# Designing a minibinder for a Streptomyces GntR family regulator

The target is a GntR family transcriptional regulator from Streptomyces.

Target sequence: MVEYRIDRRSGVATYLQIVQQTQQALRLGLLEPGDKLPTAREVVEATAINPNTVLKAYRELEREGLVEARRGLGTFVRRSLGSAPADSPLHGELLEWAARARTEGLDRDDVAALFTAVLEEKFPQASSGARQQPVPQNGTPTERDPA

Starting binder sequence: NSEEEEEQAELNALSVFIFKERFEKGELTIEEVKENIETTFERIKEVSSEEVREILIFLIEILKKRLKELEEKEQ

Computed backbone of the complex, before any changes:
């Protein structure tokens, strides 16, 4: 069962943290279609956040088609996002690397900085790229809805 | 539909108790209380039950009082 961890210092809204951690679990195959999410009560008791915030997070996941509420039964995973399963050899390599980094004295922030640099270098056009040019090719129209 | 509203009313009642206890222990931040107000306000617009709506409105009043207390204690 997924366990949510709320970081109140991050500046990220707590409902988004729940959404993001659920999406991560789906990408890593830790949640599979048919799996049940924790109840709102369980999340509230574990994280001390408002149940309406939990419900908002679950509704956002439902709008994305990732989960569905089943009346009286709970909220269930509808489909996976996964293409990087947690049992991949790459995951094991990361664990070994992280253990070495910790032994060499790197803290969490050092590790995060290194991974960010690697991501920028190897995936330069990822949606997280901060190097978007501010000047678009065709001016300013944001209503680009062809469909 | 009324089953979902009953469960939501029960969750809101639980929220009042847990939220008050954790707030008194200083476990909520100003930013989280503001988010709670926002998400509760969004739920008010969506619920069809007047009973649930009244519980949510009461929760917002509690959250606003605690927000004031936190802001006074900060400065």

All structures and changes in binding described here are computed, and none has been confirmed by measurement.

## Design 1

The binder receives N to E at position 36 and E to D at 42, both in helix 2, and L to F at 63 in helix 3. Per the model, these edits probably lower affinity. N36 rests against target N50, which L63 only grazes, while E42 forms a salt bridge with target K56. A shorter aspartate may struggle to reach that lysine, but the variant has no reliable pose to inspect.

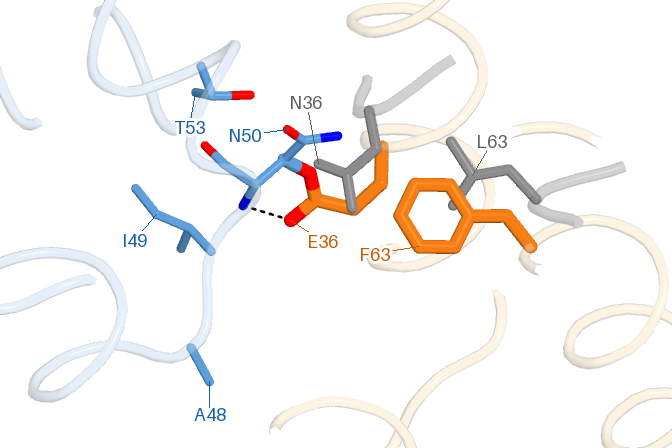
The edits at 36 and 63 near target A48, I49, N50 and T53, with old side chains gray, new ones orange and target residues blue. Throughout, dashed lines are the polar contacts of just the one model drawn; the description keeps to bonds found in a majority of the models.

## Design 2

With N to H at position 12 in helix 1, L to F at loop position 28 and T to L at 39 in helix 2, the modelled binder seems much weaker. Of the replaced residues, only T39 makes steady contact, lying against target N52 and T53 and hydrogen-bonding to the latter. Leucine lacks the hydroxyl for that bond, a plausible reason why no convincing complex emerges.

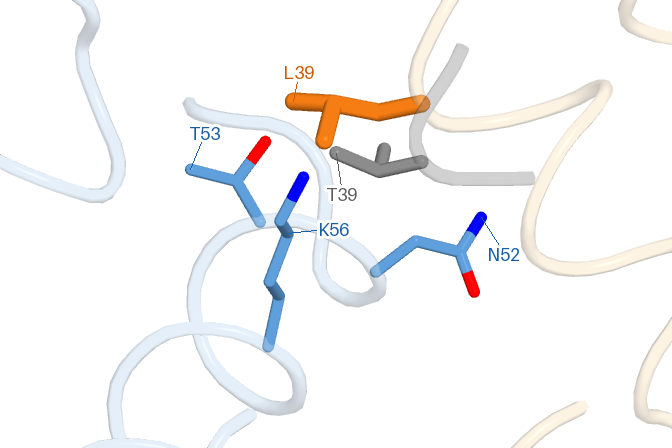
T to L at 39, with target N52, T53 and K56.

## Design 3

For the binder carrying I to V at position 18 in helix 1, predicted association is strongly disfavored relative to the running best. I18 has no steady hold on the target, so the contacts do not explain why removing one carbon leaves the placement uncertain.

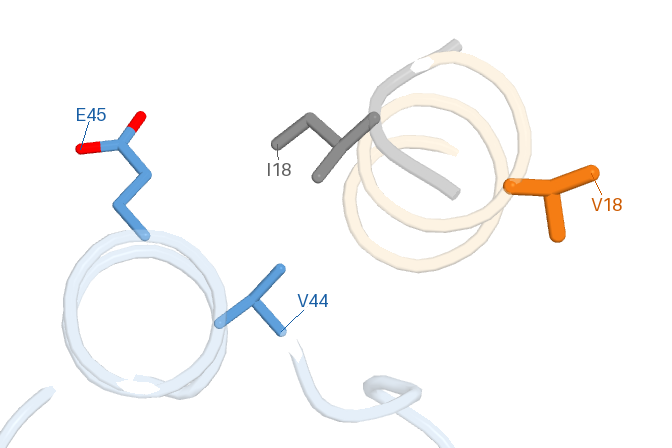
I to V at 18, with target V44 and E45.

## Design 4

Following N to Q at position 12, E to L at 46 in helix 2 and L to Y at 59 in helix 3, the target is expected to be bound far better. The longer Q12 hydrogen-bonds to target N52, where N12 had no steady partner. L46 trades a salt bridge with target R59 for packing against it, and binder Y59, like the leucine before it, just brushes target N50 and N52.

The pose also shifts, bringing binder L11 onto target P51 and binder I18 onto target A48, though binder R22 now nears the similarly charged target R8. No single edit can be credited, and all three carry forward in the new running best.

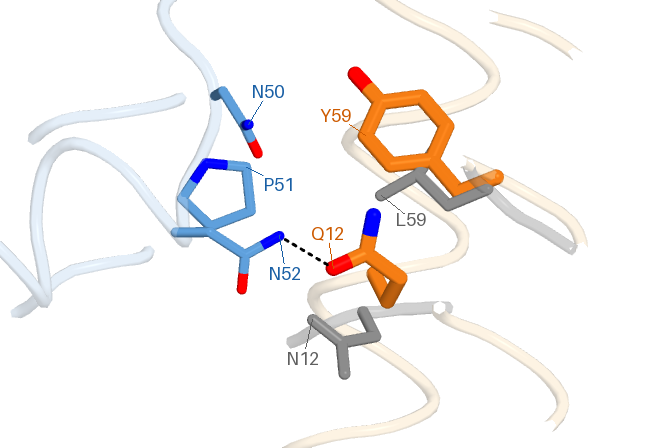
The edits at 12 and 59, with target N50, P51 and N52.

## Design 5

The variant with N to D at position 36 and T to A at 39 is predicted to bind much less tightly than the running best. N36 packs against target N50 and makes a backbone hydrogen bond with it. T39 now hydrogen-bonds to target N50 and T53 and nestles against N52, T53 and K56. Alanine offers no hydroxyl and less surface, which may explain the lack of a settled pose.

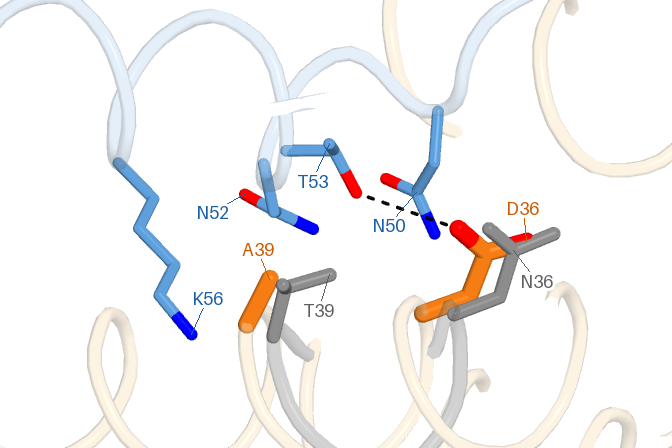
The edits at 36 and 39, with target N50, N52, T53 and K56.

## Design 6

Per the model, T to Q at position 39 with E to W at 42 probably lowers affinity sharply, and no dependable pose results. Glutamine is polar but may be too long for the threonine's niche. Tryptophan cannot reproduce the salt bridge from E42 to target K56. Either edit could be responsible.

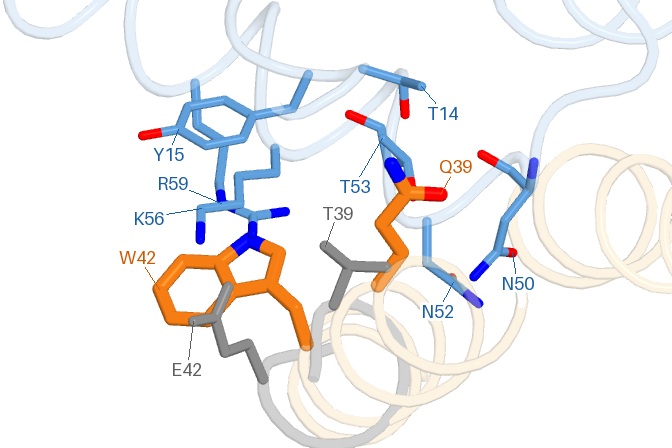
The edits at 39 and 42, with target residues including N52, T53, K56 and R59.

## Design 7

Modelled with E to K at position 32 and R to V at 43, both in helix 2, the binder appears far weaker and has no clear placement. E32 forms a salt bridge with target R8, which lysine would be expected to repel. Valine also removes the long side chain lying against target N52 and L55.

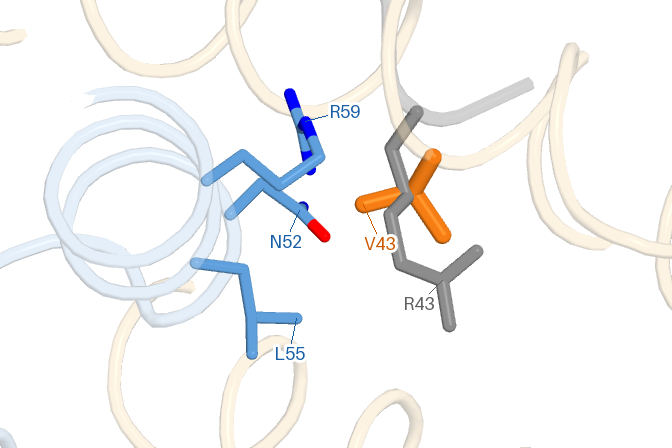
R to V at 43, with target N52, L55 and R59.

## Design 8

With E to I at position 35 in helix 2 and N to D at 36, computed association is heavily disfavored. E35 rests on target A13 and T14, hydrogen-bonding to T14 and to the backbone of T14 and Y15. A carboxylate suits backbone NH groups, whereas isoleucine cannot accept their bonds. The pose is too uncertain to show whether D36 keeps its contact with target N50.

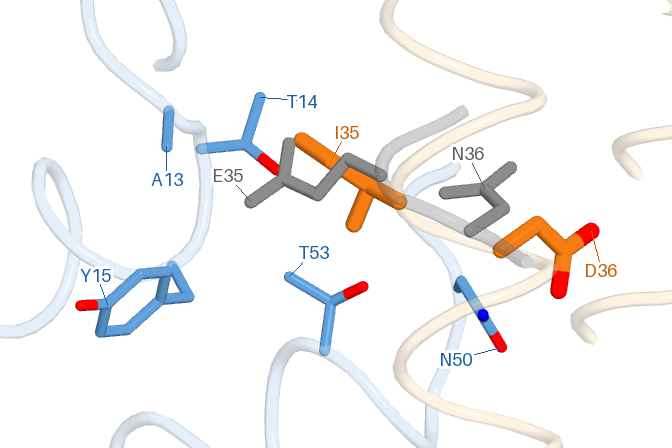
The edits at 35 and 36, with target A13, T14, Y15, N50 and T53.

## Design 9

After E to Y at position 32 and E to R at 35, the target is expected to be held far more weakly, in no well-defined arrangement. Tyrosine gives up the charge that pairs with target R8. Arginine is a hydrogen-bond donor, and so presumably a poor partner for the backbone NH groups of target T14 and Y15.

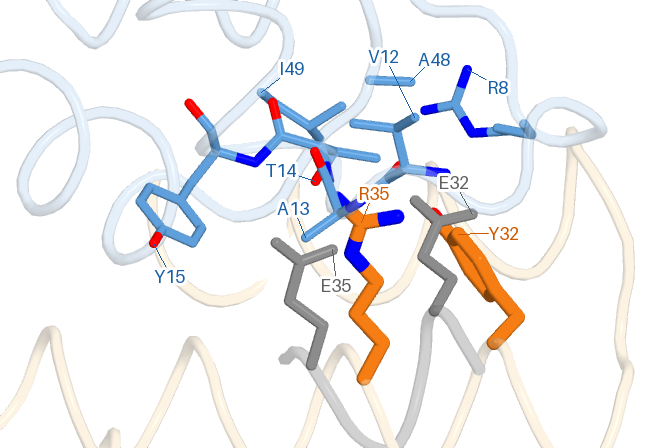
The edits at 32 and 35, with target residues including R8, T14 and Y15.

## Design 10

A variant combining E to R at position 10 in helix 1, E to A at 35 and E to R at 42 is predicted to bind much less tightly. E10 only skims target R41, but alanine removes the side-chain hydrogen bonds at 35, and R42 would bring a positive charge toward target K56. These effects cannot be separated, and no trustworthy pose is found.

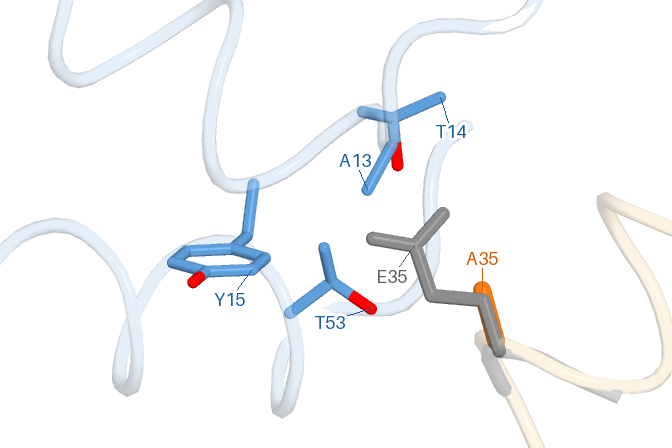
E to A at 35, with target A13, T14, Y15 and T53.

## Design 11

Per the model, R to L at position 43 with L to D at 46 probably weakens binding greatly. R43 lies against target N52 and L55, and L46 against target R59. Aspartate might seem a natural partner for that arginine, but it offers less packing surface and is less comfortable in a helix. Without a credible pose, the cause stays open.

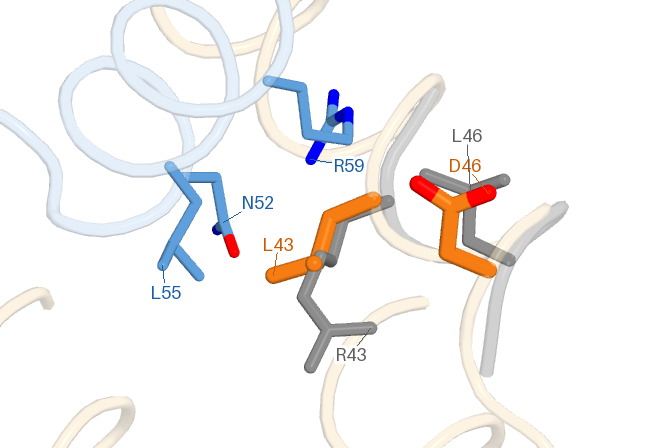
The edits at 43 and 46, with target N52, L55 and R59.

## Design 12

Carrying E to Q at position 4 in helix 1, E to Q at 35 and R to F at 43, the modelled binder looks much weaker and is not reliably placed. Q4 cannot keep the salt bridge from E4 to target R71. Q35 preserves shape but loses charge, perhaps loosening the hold on target T14 and Y15. F43 sets a rigid ring where arginine meets target N52 and L55.

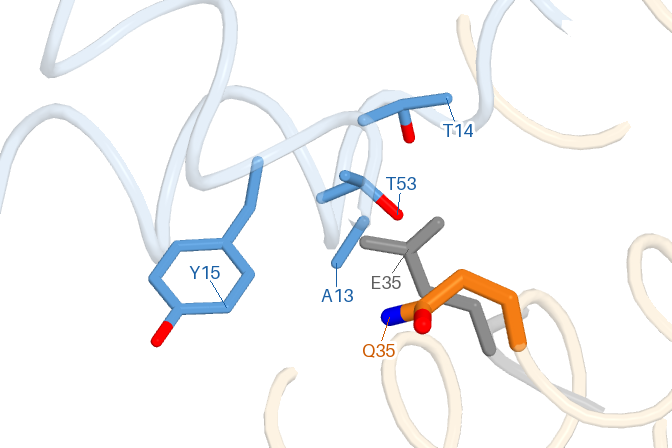
E to Q at 35, with target A13, T14, Y15 and T53.

## Design 13

For the binder with L to W at position 14 in helix 1 and L to H at 46, predicted association falls far below the running best. The leucines lean on target R41 and R59, respectively. Leucine can fit along an arginine's hydrocarbon stem, and the rings may fit less well, though no firm pose confirms this.

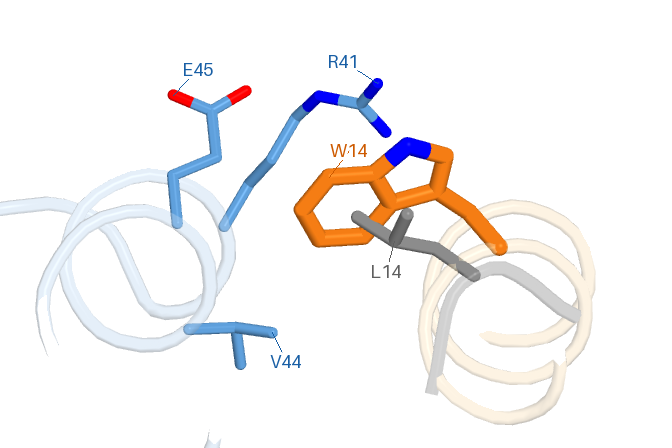
L to W at 14, with target R41, V44 and E45.

## Design 14

Following T to L at loop position 29, the target is expected to be bound better. T29 has no steady contact in the running best, whereas L29 packs against target R8 and R9. The longer nonpolar side chain probably reaches their hydrocarbon stems. This lone edit accounts for the gain and is carried forward.

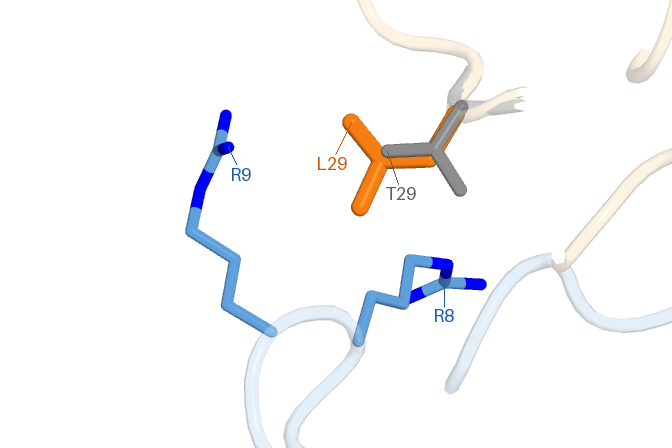
T to L at 29, with target R8 and R9.

## Design 15

The variant with N to D at position 36 and R to S at 43 is predicted to bind more tightly than the running best. D36 still packs against target N50, although the backbone hydrogen bond disappears, as does the bond from binder T39 to N50. S43 keeps arginine's packing and hydrogen bond with target N52 but releases L55. Binder E42 gains a salt bridge with target R59.

Making the binder more negative may suit this arginine- and lysine-bearing surface. Both edits carry forward, without separate credit. The tolerance of D36 here suggests that its companion edits caused the losses in designs 5 and 8.

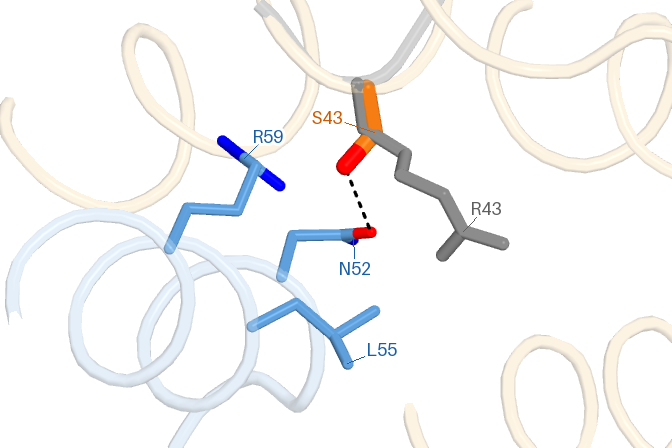
R to S at 43, with target N52, L55 and R59.

## Design 16

Per the model, Q to N at position 8 in helix 1, E to N at 42 and S to Q at 43 together probably reduce affinity steeply. Q8 hardly reaches target L55. More likely causes are the loss of salt bridges from E42 to target K56 and R59, or a disturbed fit where S43 bonds to target N52. The pose is too doubtful to decide.

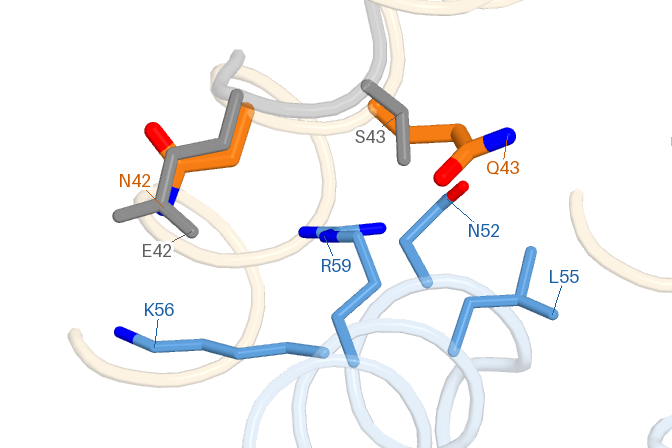
The edits at 42 and 43, with target N52, L55, K56 and R59.

## Design 17

With Q to F at position 8, the modelled binder seems about as strong as the running best. The ring packs against target L55, which glutamine only grazes. Binder T39 adds a hydrogen bond to the backbone of target T53, and binder T40 settles against target N52. These extra contacts bring no clear predicted benefit, and Q8 stays.

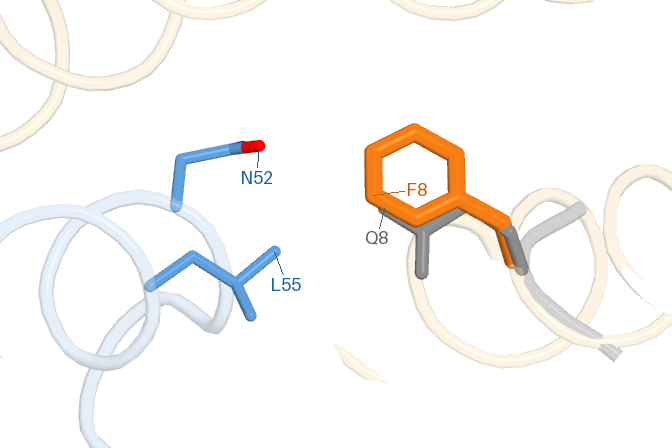
Q to F at 8, with target N52 and L55.

## Design 18

For the binder carrying T to N at position 39 and I to V at 55 in helix 3, computed association is disfavored. N39 retains the packing against target N52, T53 and K56 and the hydrogen bond to T53, and adds one to K56. Binder D36 gains a backbone hydrogen bond with target N50. Neither residue at binder position 55 steadily touches the target, so the contacts leave the decline unexplained.

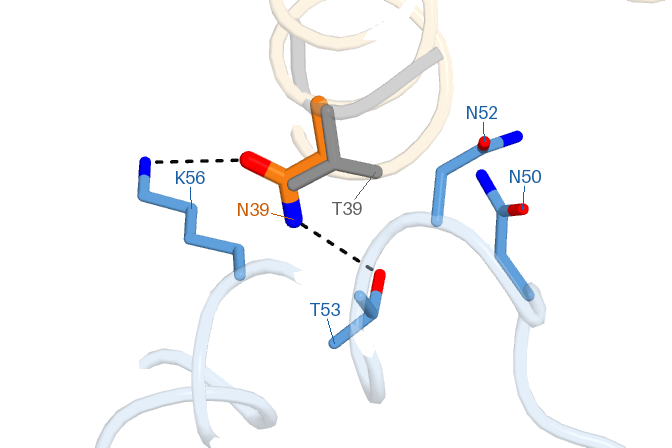
T to N at 39, with target N50, N52, T53 and K56.

## What the predictions favor

The overall best is design 15, predicted to bind far better than the start, with a confidently modelled interface. It carries Q12, L29, D36, S43, L46 and Y59.

Final binder sequence: NSEEEEEQAELQALSVFIFKERFEKGELLIEEVKEDIETTFESIKLVSSEEVREILIFYIEILKKRLKELEEKEQ

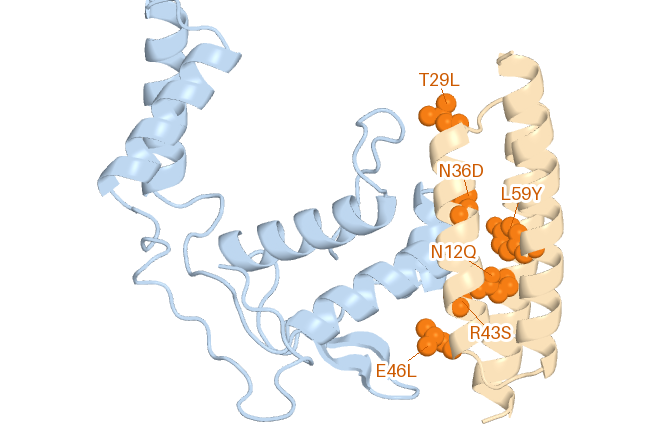
The final complex, with the target pale blue, the binder pale orange and side chains that differ from the start as orange spheres.

The predictions favor a polar, acidic face on binder helix 2. E32 pairs with target R8, E35 with the backbone of target T14 and Y15, and E42 with target K56 and R59, while E4 in helix 1 pairs with target R71. Compact polar side chains at binder positions 36, 39, 40 and 43, joined by the longer Q12, meet target N50, N52 and T53.

Nonpolar packing surrounds these bonds. Binder L11 covers target A40, R41, V44 and P51, and I18 meets target A48. Leucines at binder positions 29 and 46 lie against target arginines, with the gain at 29 demonstrated in the model by a single edit.

The predictions discourage shortening I18 or replacing E32, E35, T39 or E42, although those last four are only ever changed alongside other residues. They also caution against positive charge facing the target's basic residues, and against assuming that an added contact raises predicted affinity.